# Reading an interface one mutant at a time: a minibinder against a PIN domain nuclease

Our target is a PIN domain nuclease from Bacteroidota, a toxin-antitoxin system component, and our binder is a 63-residue minibinder.

Target sequence: MELLLDTHALLWFYSGDSALSDKAQRLIRGSGTRCYLSVASLWEITIKLGLGKLKLDSGIPDLFHFIERNHIEVLQIEFEHLIQLQQLPDIHRDPFDRLIISQARAENLPVVSKDLFFSSYDVVTVWE

Starting binder sequence: MSERQSKFLKFLEKEHSPESEEIMKRYYLMEENGWDKEEAKELLKMMVKYLKRIQKKFEKKNQ

Predicted structure:
């Protein structure tokens, strides 16, 4: 199974936070599951830490080691992703969400997200 | 695990610029005050341009 983690899902998985649903946790940990993360999420995290808007107990190098240890593949922004972005209906306006949704559509990936609006874009959303 | 991805993560950890700070400042203002359609579109274009520039910068450094 292949899953695209949104930023919150990654951080909750990293910290062991119970805010990550039981279903999401079981699927992420499942044998043979491949997890992906947008480069946009990585950038969001690094900037928020630098601005004091996000706190990580062990800092950014530990998060990046966690990403490597868990074989989470970072998705760069590709031309096909930008084609999907151009075609997205104007439902969400948060640009991080729109980038993640565009990548999920282009790569045909289910998204692990608590945000119910992802399903409005014809993207399989994993939470409950 | 890709060696290229490990190098990219280390590169991103050290990447800082006034452009990225300006983009995030505008992001937080919209998050707090609401998302104007045209301003959100412009911010999204700035974010994509920045992320593509970072990708190219990394690729040049690691040729």
């Amino acid at each position: 199974m292949e899953l695209l983690l949104d930023t919150h899902a990654l951080l909750w998985f990293y910290s062991g936070d119970s805010a990550l649903s039981d279903k999401a946790q079981r699927l992420i940990r499942g044998s043979g599951t491949r997890c992906y993360l947008s480069v946009a999420s990585l950038w969001e995290i690094t900037i928020k830490l630098g601005l004091g808007k996000l706190k990580l107990d062990s800092g950014i190098p530990d998060l990046f080691h966690f990403i490597e240890r868990n074989h989470i593949e970072v998705l760069q922004i590709e031309f096909e992703h930008l084609i999907q972005l151009q075609q997205l209906p104007d439902i969400h306006r948060d640009p991080f969400d729109r980038l993640i949704i565009s990548q999920a559509r282009a790569e045909n990936l289910p998204v692990v997200s608590k945000d119910l609006f992802f399903s409005s874009y014809d993207v399989v959303t994993v939470w409950e | 695990m890709s060696e290229r991805q490990s190098k990219f993560l280390k590169f991103l950890e050290k990447e800082h610029s006034p452009e990225s700070e300006e983009i995030m400042k505008r992001y937080y203002l919209m998050e707090e005050n609401g998302w104007d359609k045209e301003e959100a579109k412009e911010l999204l274009k700035m974010m994509v341009k920045y992320l593509k520039r970072i990708q190219k910068k990394f690729e040049k450094k690691n040729q």

Everything that follows, structures and outcomes alike, is computed; no affinity has been measured.

## 1. F8Y, Y28Q, V48Y

We begin with the starting design as the reference. The first mutant carries three edits. On binder helix 1, F8 packs against target V39 and Q76. On helix 2, Y28 lies over target K48, L51 and K53. On helix 3, V48 touches target L82. The edits are F8Y, Y28Q and V48Y.

The mutant scores far below the reference, which stays in place. Y8 now hydrogen-bonds to target Q76 but loses V39, and Q28 keeps only L51. Nearby, L9 and L12 both let go of target L42. A plausible reading is that added polarity costs nonpolar contact here, though the three edits cannot be separated.

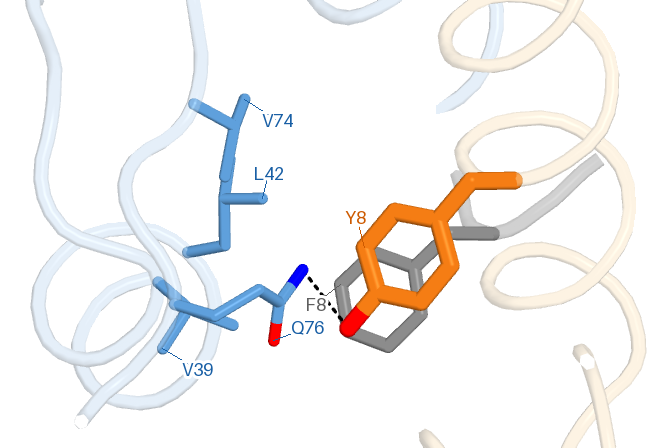
Close-up of F8Y, with the old side chain in gray, the new one in orange and target residues V39, L42, V74 and Q76 in blue. In every panel, a dashed line is a polar contact in that particular model; the text goes by what most predictions agree on, which may be fewer bonds.

## 2. E32R, Y50D

Next, two edits on different helices. E32, on helix 2, makes only marginal contact with target K53. Y50, on helix 3, packs on target W43. The mutant combines E32R with Y50D.

The calculation disfavors it strongly, and the reference is unchanged. The model does not settle on a reliable placement, so there are no new contacts to read. Two inferences fit: R32 would bring positive charge towards K53, and D50 would offer a small charged group to an aromatic ring. Which matters more is open.

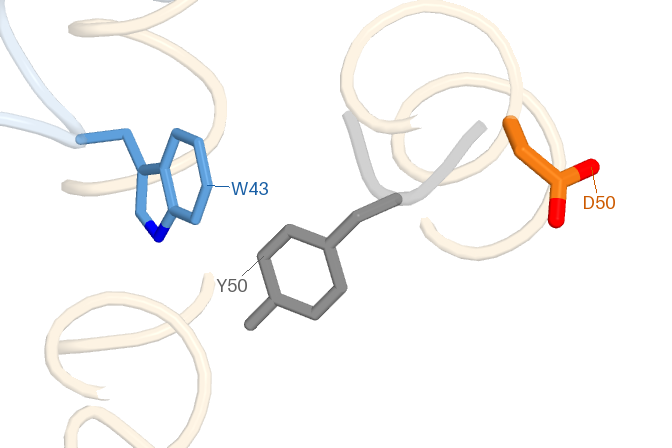
Close-up of Y50D, laid onto the earlier design's pose, with target W43.

## 3. Q5Y, V48M, L51S

Here Q5, on helix 1, uses its side chain to hydrogen-bond to the backbone of target I72 and V74, and it also packs on E73 and V74. V48 touches target L82. L51, on helix 3, packs on target A40, W43 and I77. The edits are Q5Y, V48M and L51S.

This mutant is expected to reduce affinity by a wide margin, so we keep the reference. Again the predicted placement is too uncertain to interpret. L51S is the easiest edit to worry about, since serine is smaller and more polar than leucine among those nonpolar neighbors, but the test does not isolate it.

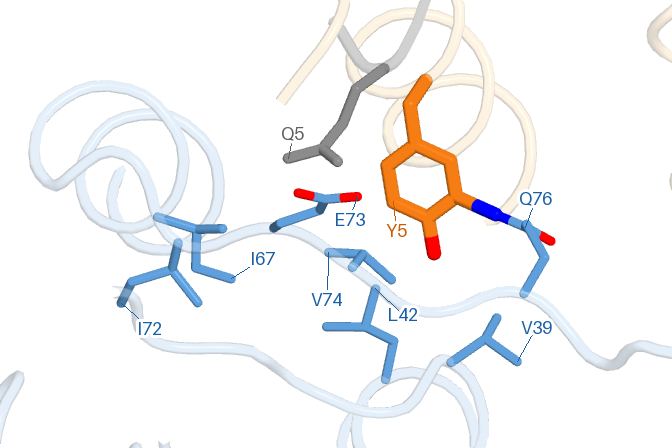
Close-up of Q5Y, with target residues V39, L42, I67, I72, E73, V74 and Q76.

## 4. L12F, L43Y, L44T

Three leucines change together. L12, on helix 1, packs on target L42. L43 and L44 sit side by side on helix 3: the first touches target P95, the second L85, P95 and L99. The edits are L12F, L43Y and L44T.

Far worse is where this mutant ranks, and the reference carries on. No trustworthy contacts emerge. L44T would trade a larger nonpolar side chain for a smaller, partly polar one at a nonpolar site, which may contribute; the blame remains shared.

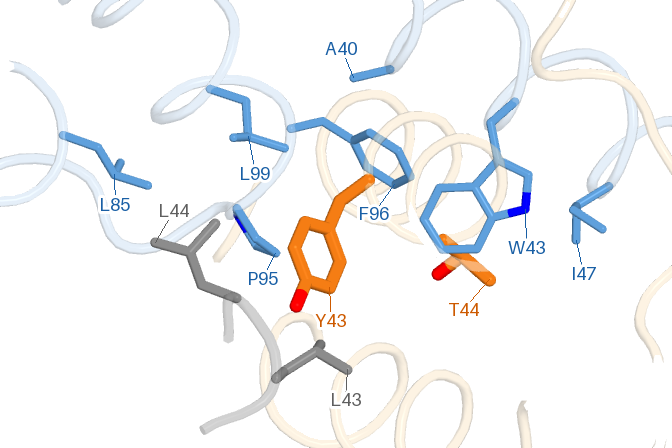
Close-up of L43Y and L44T, laid onto the earlier design's pose, with target residues A40, W43, I47, L85, P95, F96 and L99.

## 5. F8E, L9F, Y28E

Back to F8, against target V39 and Q76, and Y28, over K48, L51 and K53. Between them in this set is L9, on helix 1, which packs on target L42, F64 and E68. The mutant has F8E, L9F and Y28E.

It scores far below the reference, which we retain. E8 hydrogen-bonds to target Q76 but no longer touches V39. F9 holds L42 and F64 without E68, and E28 keeps only L51. S6 also loses its hydrogen bond to target E68. The likely problem is charge replacing aromatic surface, although L9F may add to it.

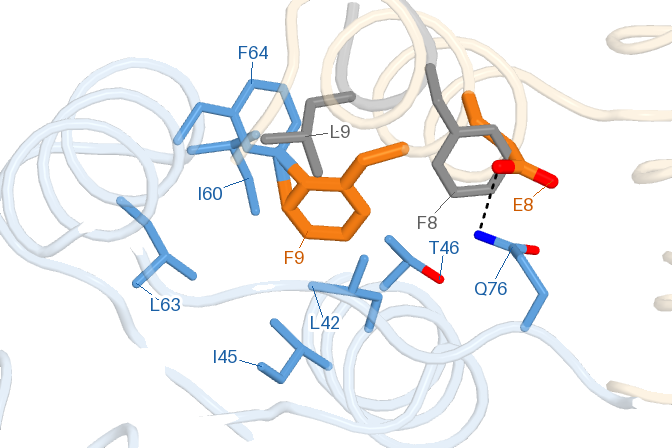
Close-up of L9F and F8E, with target residues L42, I45, T46, I60, L63, F64 and Q76.

## 6. F8V, W35Y, L43Q

Now F8 receives a smaller nonpolar replacement. Alongside it, W35, in the loop before helix 3, packs on target R93, D94 and P95, while its backbone hydrogen-bonds to R93. L43 touches target P95. The edits are F8V, W35Y and L43Q.

A large loss of affinity is expected, and the reference stands. The model gives no dependable pose. Valine and tyrosine are both smaller than the aromatic residues they replace, so lost contact area is a reasonable guess, with L43Q as a further suspect.

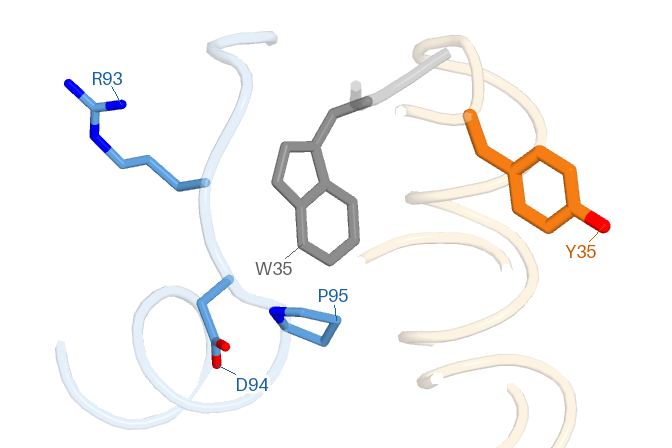
Close-up of W35Y, with target residues R93, D94 and P95.

## 7. Q5W, L44Q

We return to Q5, with its side-chain hydrogen bonds to the backbone of target I72 and V74, and to L44, packed on L85, P95 and L99. The edits are Q5W and L44Q.

The calculation disfavors this mutant by a large margin; the reference does not move. W5 packs on target V39, V74 and Q76 but forms neither of the old hydrogen bonds. Q44 gains a hydrogen bond to the backbone of P95 and loses L99. S6 also loses its hydrogen bond to E68. New packing at position 5 apparently does not repay the combined losses.

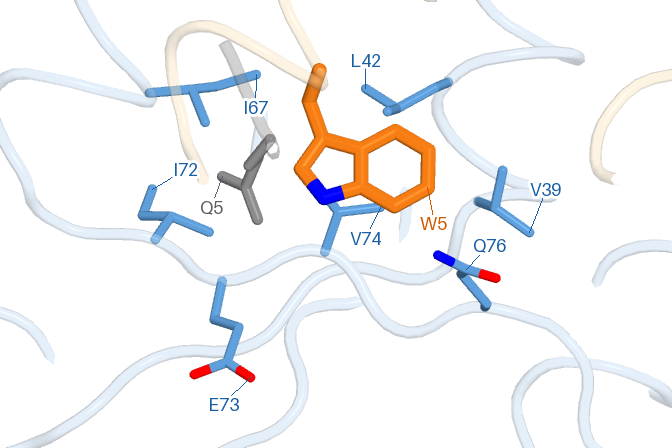
Close-up of Q5W, with target residues V39, L42, I67, I72, E73, V74 and Q76.

## 8. F8V, L51N

F8V comes back, this time with L51N. As before, F8 packs on target V39 and Q76, and L51 on A40, W43 and I77.

This mutant ranks far worse than the reference, which is kept. Its pose is too uncertain for contact analysis. Asparagine is polar where leucine faces mostly nonpolar neighbors, and valine offers less surface than phenylalanine; either could hurt.

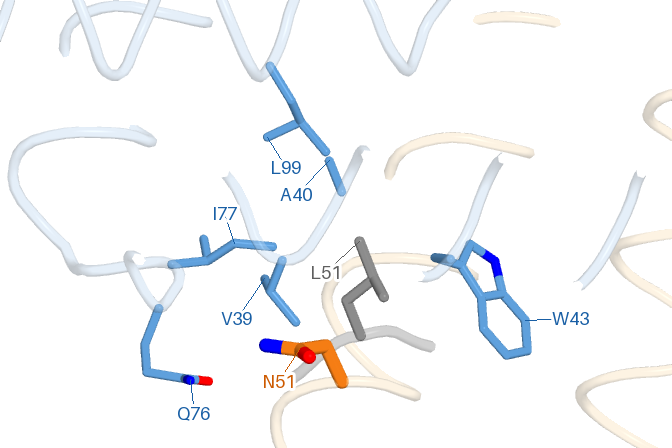
Close-up of L51N, with target residues V39, A40, W43, Q76, I77 and L99.

## 9. M1K, Y27R

M1, at the binder's start, packs on target E68. Y27, on helix 2, hydrogen-bonds to target D94 and packs on D94, P95 and F96. The edits are M1K and Y27R.

On paper, both put positive charge near target acids. Even so, the mutant scores far below the reference, and we carry nothing forward. No reliable contacts are available. Perhaps arginine cannot replace tyrosine's aromatic packing beside P95 and F96, but M1K is not ruled out.

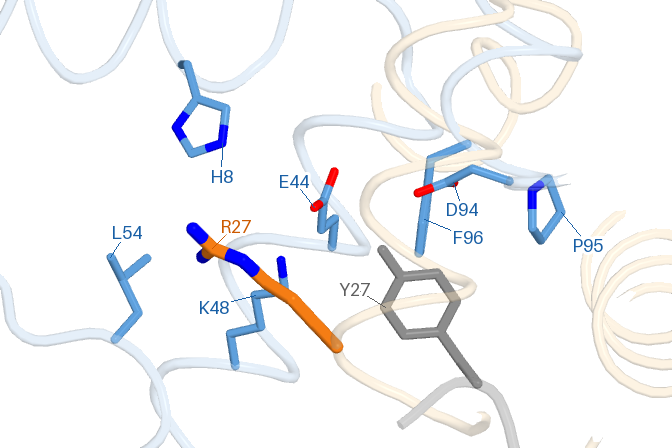
Close-up of Y27R, laid onto the earlier design's pose, with target residues H8, E44, K48, L54, D94, P95 and F96.

## 10. E13Q, L51V

E13, on helix 1, packs on target P61 and F64. L51 packs on target A40, W43 and I77. The mutant carries E13Q and L51V.

It ranks worse, plainly but not drastically, and the reference remains. Q13 adds target I60 to its contacts. V51 keeps W43 and I77, gains V39 and loses A40. The smaller side chain at 51 may fill its site less well, but the contact list is nearly balanced and does not settle the matter.

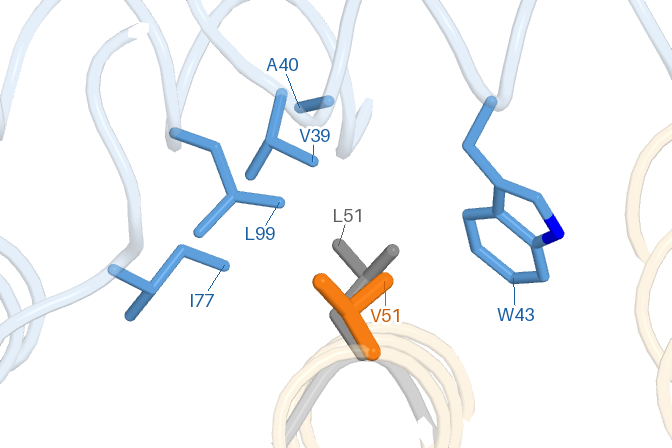
Close-up of L51V, with target residues V39, A40, W43, I77 and L99.

## 11. Y28F, A40V

Y28 still covers target K48, L51 and K53. A40, on helix 3, packs on target R93. The edits are Y28F and A40V.

The calculation favors this mutant, so both edits are carried forward in a new reference. F28 keeps all three of its target contacts, V40 keeps R93, and L51 gains V39. Removing a hydroxyl and adding nonpolar bulk may both suit these sites; the pair cannot be divided.

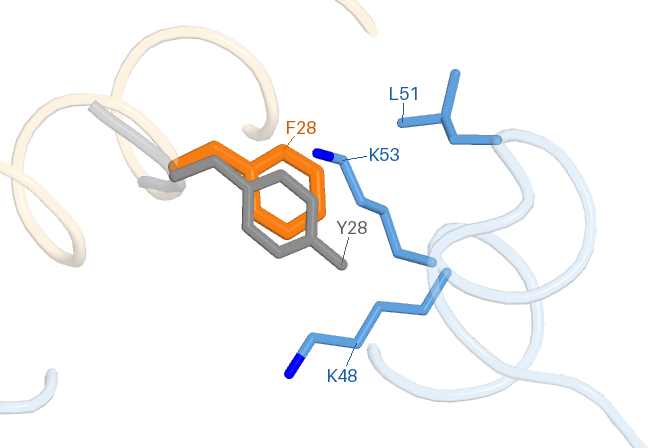
Close-up of Y28F, with target residues K48, L51 and K53.

## 12. Q5E, F28Y

In the new reference, Q5 hydrogen-bonds to the backbone of target I72 and V74, and F28 packs on K48, L51 and K53. The edits are Q5E and F28Y, the second restoring the earlier tyrosine.

The mutant is expected to reduce affinity, and the reference keeps F28 and V40. E5 loses the hydrogen bonds and sits near target E73, a like charge. Y28 retains all three contacts. Repulsion at position 5 is a likely contributor, while the tyrosine's share is unknown.

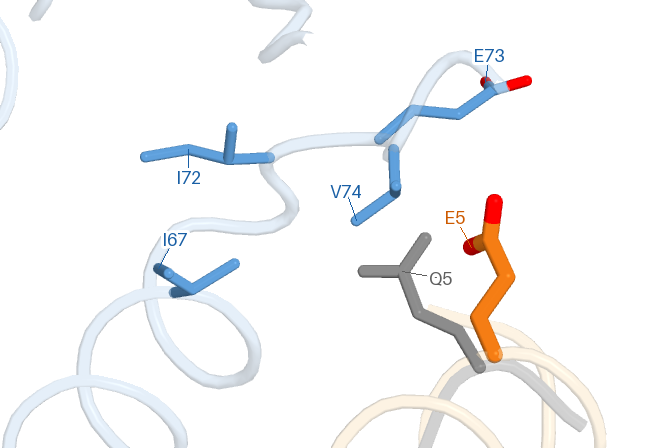
Close-up of Q5E, with target residues I67, I72, E73 and V74.

## 13. E21K, K37V, Y50Q

E21, on helix 2, has no steady target contact. K37, at the start of helix 3, packs on target D90. Y50 packs on target W43. The edits are E21K, K37V and Y50Q.

This one ranks better, and all three edits join the reference. K21 reaches target L51, V37 still packs on D90, and Q50 still packs on W43. S20 gains a hydrogen bond to W43, though F28 loses L51. Giving up a lysine beside an aspartate looks unpromising, and the contacts do not explain why the set gains.

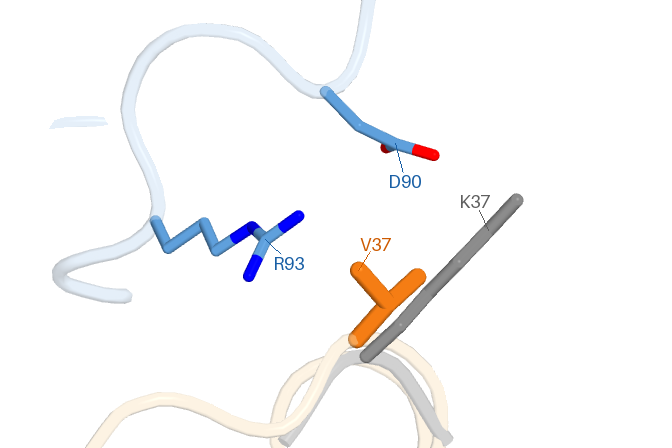
Close-up of K37V, with target residues D90 and R93.

## 14. L12Q, L43F

L12 packs on target L42, while L43 now only grazes P95. The edits are L12Q and L43F.

The mutant falls far below the reference, which is unchanged. Its pose cannot be read with confidence. L12Q would set a polar side chain against a leucine, a reasonable suspect, but L43F arrives with it.

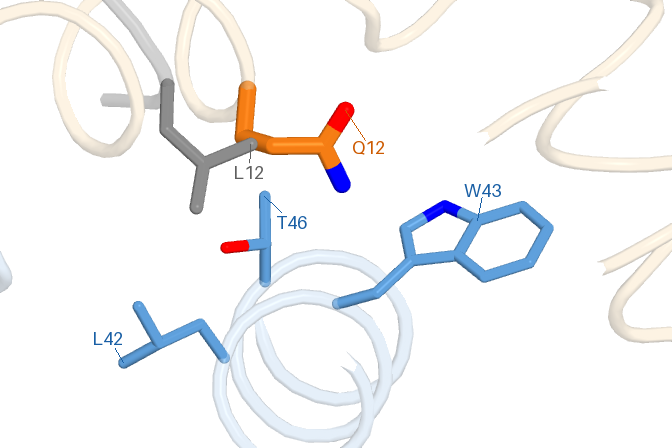
Close-up of L12Q, with target residues L42, W43 and T46.

## 15. F8Y, I23Y

F8Y returns in a different background. F8 packs on target V39 and Q76; I23, on helix 2, packs on W43. The second edit is I23Y.

Affinity is expected to drop sharply, so neither edit is kept. Y8 holds V39 but loses Q76. Y23 keeps W43 and adds F96, yet M1 loses E68 and S20 loses its hydrogen bond to W43. The extra contact at 23 seemingly does not compensate for losses elsewhere.

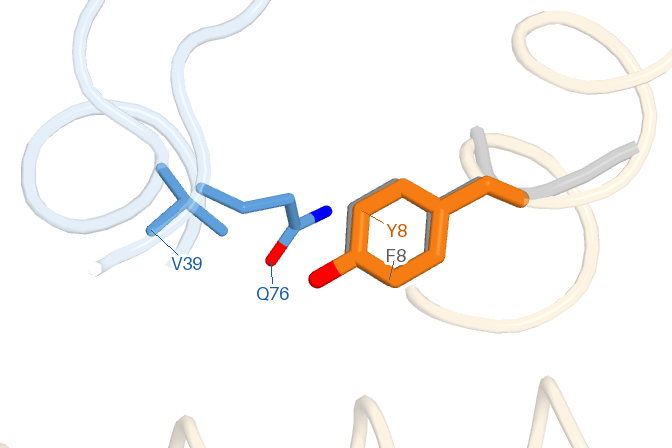
Close-up of F8Y, with target residues V39 and Q76.

## 16. H16G, Q55L

H16, in the loop between helices 1 and 2, has no steady target contact. Q55, on helix 3, packs on target Q76. The edits are H16G and Q55L.

The mutant scores above the reference and replaces it, carrying both edits. L55 still packs on Q76, and G16 comes only marginally near I47. W35 and V37 both gain target H92, and L51 regains V39, while Q5 loses E73 and K52 loses its packing on I77. Those gains may help, but they do not show which edit is responsible.

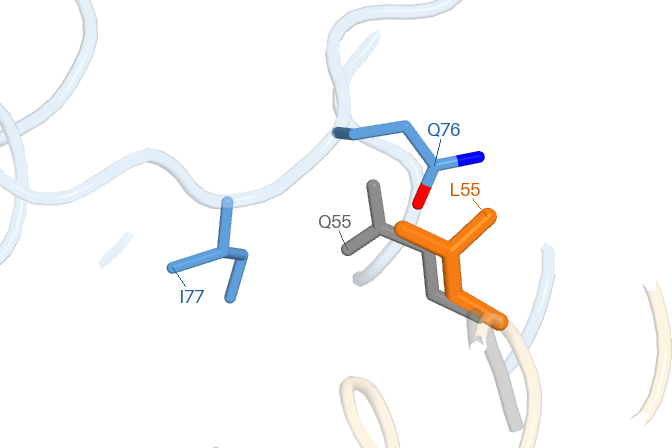
Close-up of Q55L, with target residues Q76 and I77.

## What this target wants from a binder

The mutant from trial 16 is the overall best, predicted to be far better than the start. It combines Y28F, A40V, E21K, K37V, Y50Q, H16G and Q55L.

Final binder sequence: MSERQSKFLKFLEKEGSPESKEIMKRYFLMEENGWDVEEVKELLKMMVKQLKRILKKFEKKNQ

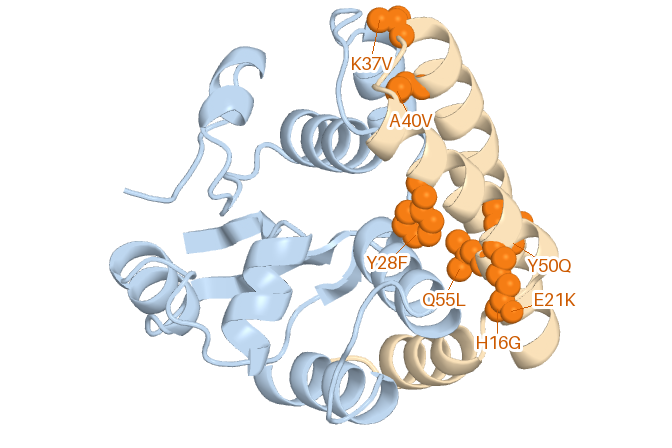
The whole final complex, with the target in pale blue, the binder in pale orange and the side chains that differ from the start as orange spheres.

The predictions favor a largely nonpolar contact surface with a few well-placed polar groups. On helix 1, keep phenylalanine at 8 against target V39 and Q76: tyrosine, valine and glutamate all appear only in mutants that lose heavily. Keep L9 and L12 near F64 and L42. Q5 deserves its place through side-chain hydrogen bonds to the backbone of I72 and V74; tyrosine, tryptophan and glutamate there all accompany losses.

On helix 2, an aromatic residue at 28 suits K48 and K53, with phenylalanine tentatively preferred to tyrosine. Y27 pairs a hydrogen bond to D94 with packing on P95 and F96. On helix 3, leucines at 44 and 51 serve the nonpolar patches around L85, P95, W43 and I77. Shrinking them or making them polar goes with worse predictions, as does changing W35 in the preceding loop.

Some positions tolerate more. Glutamine at 50 and valine at 37 both sit in the best design, where K41 forms a salt bridge with D90. Avoid acidic groups near E73, and be wary of charge facing W43 or V39. Since every mutant combined edits, these are preferences to test singly, not settled rules.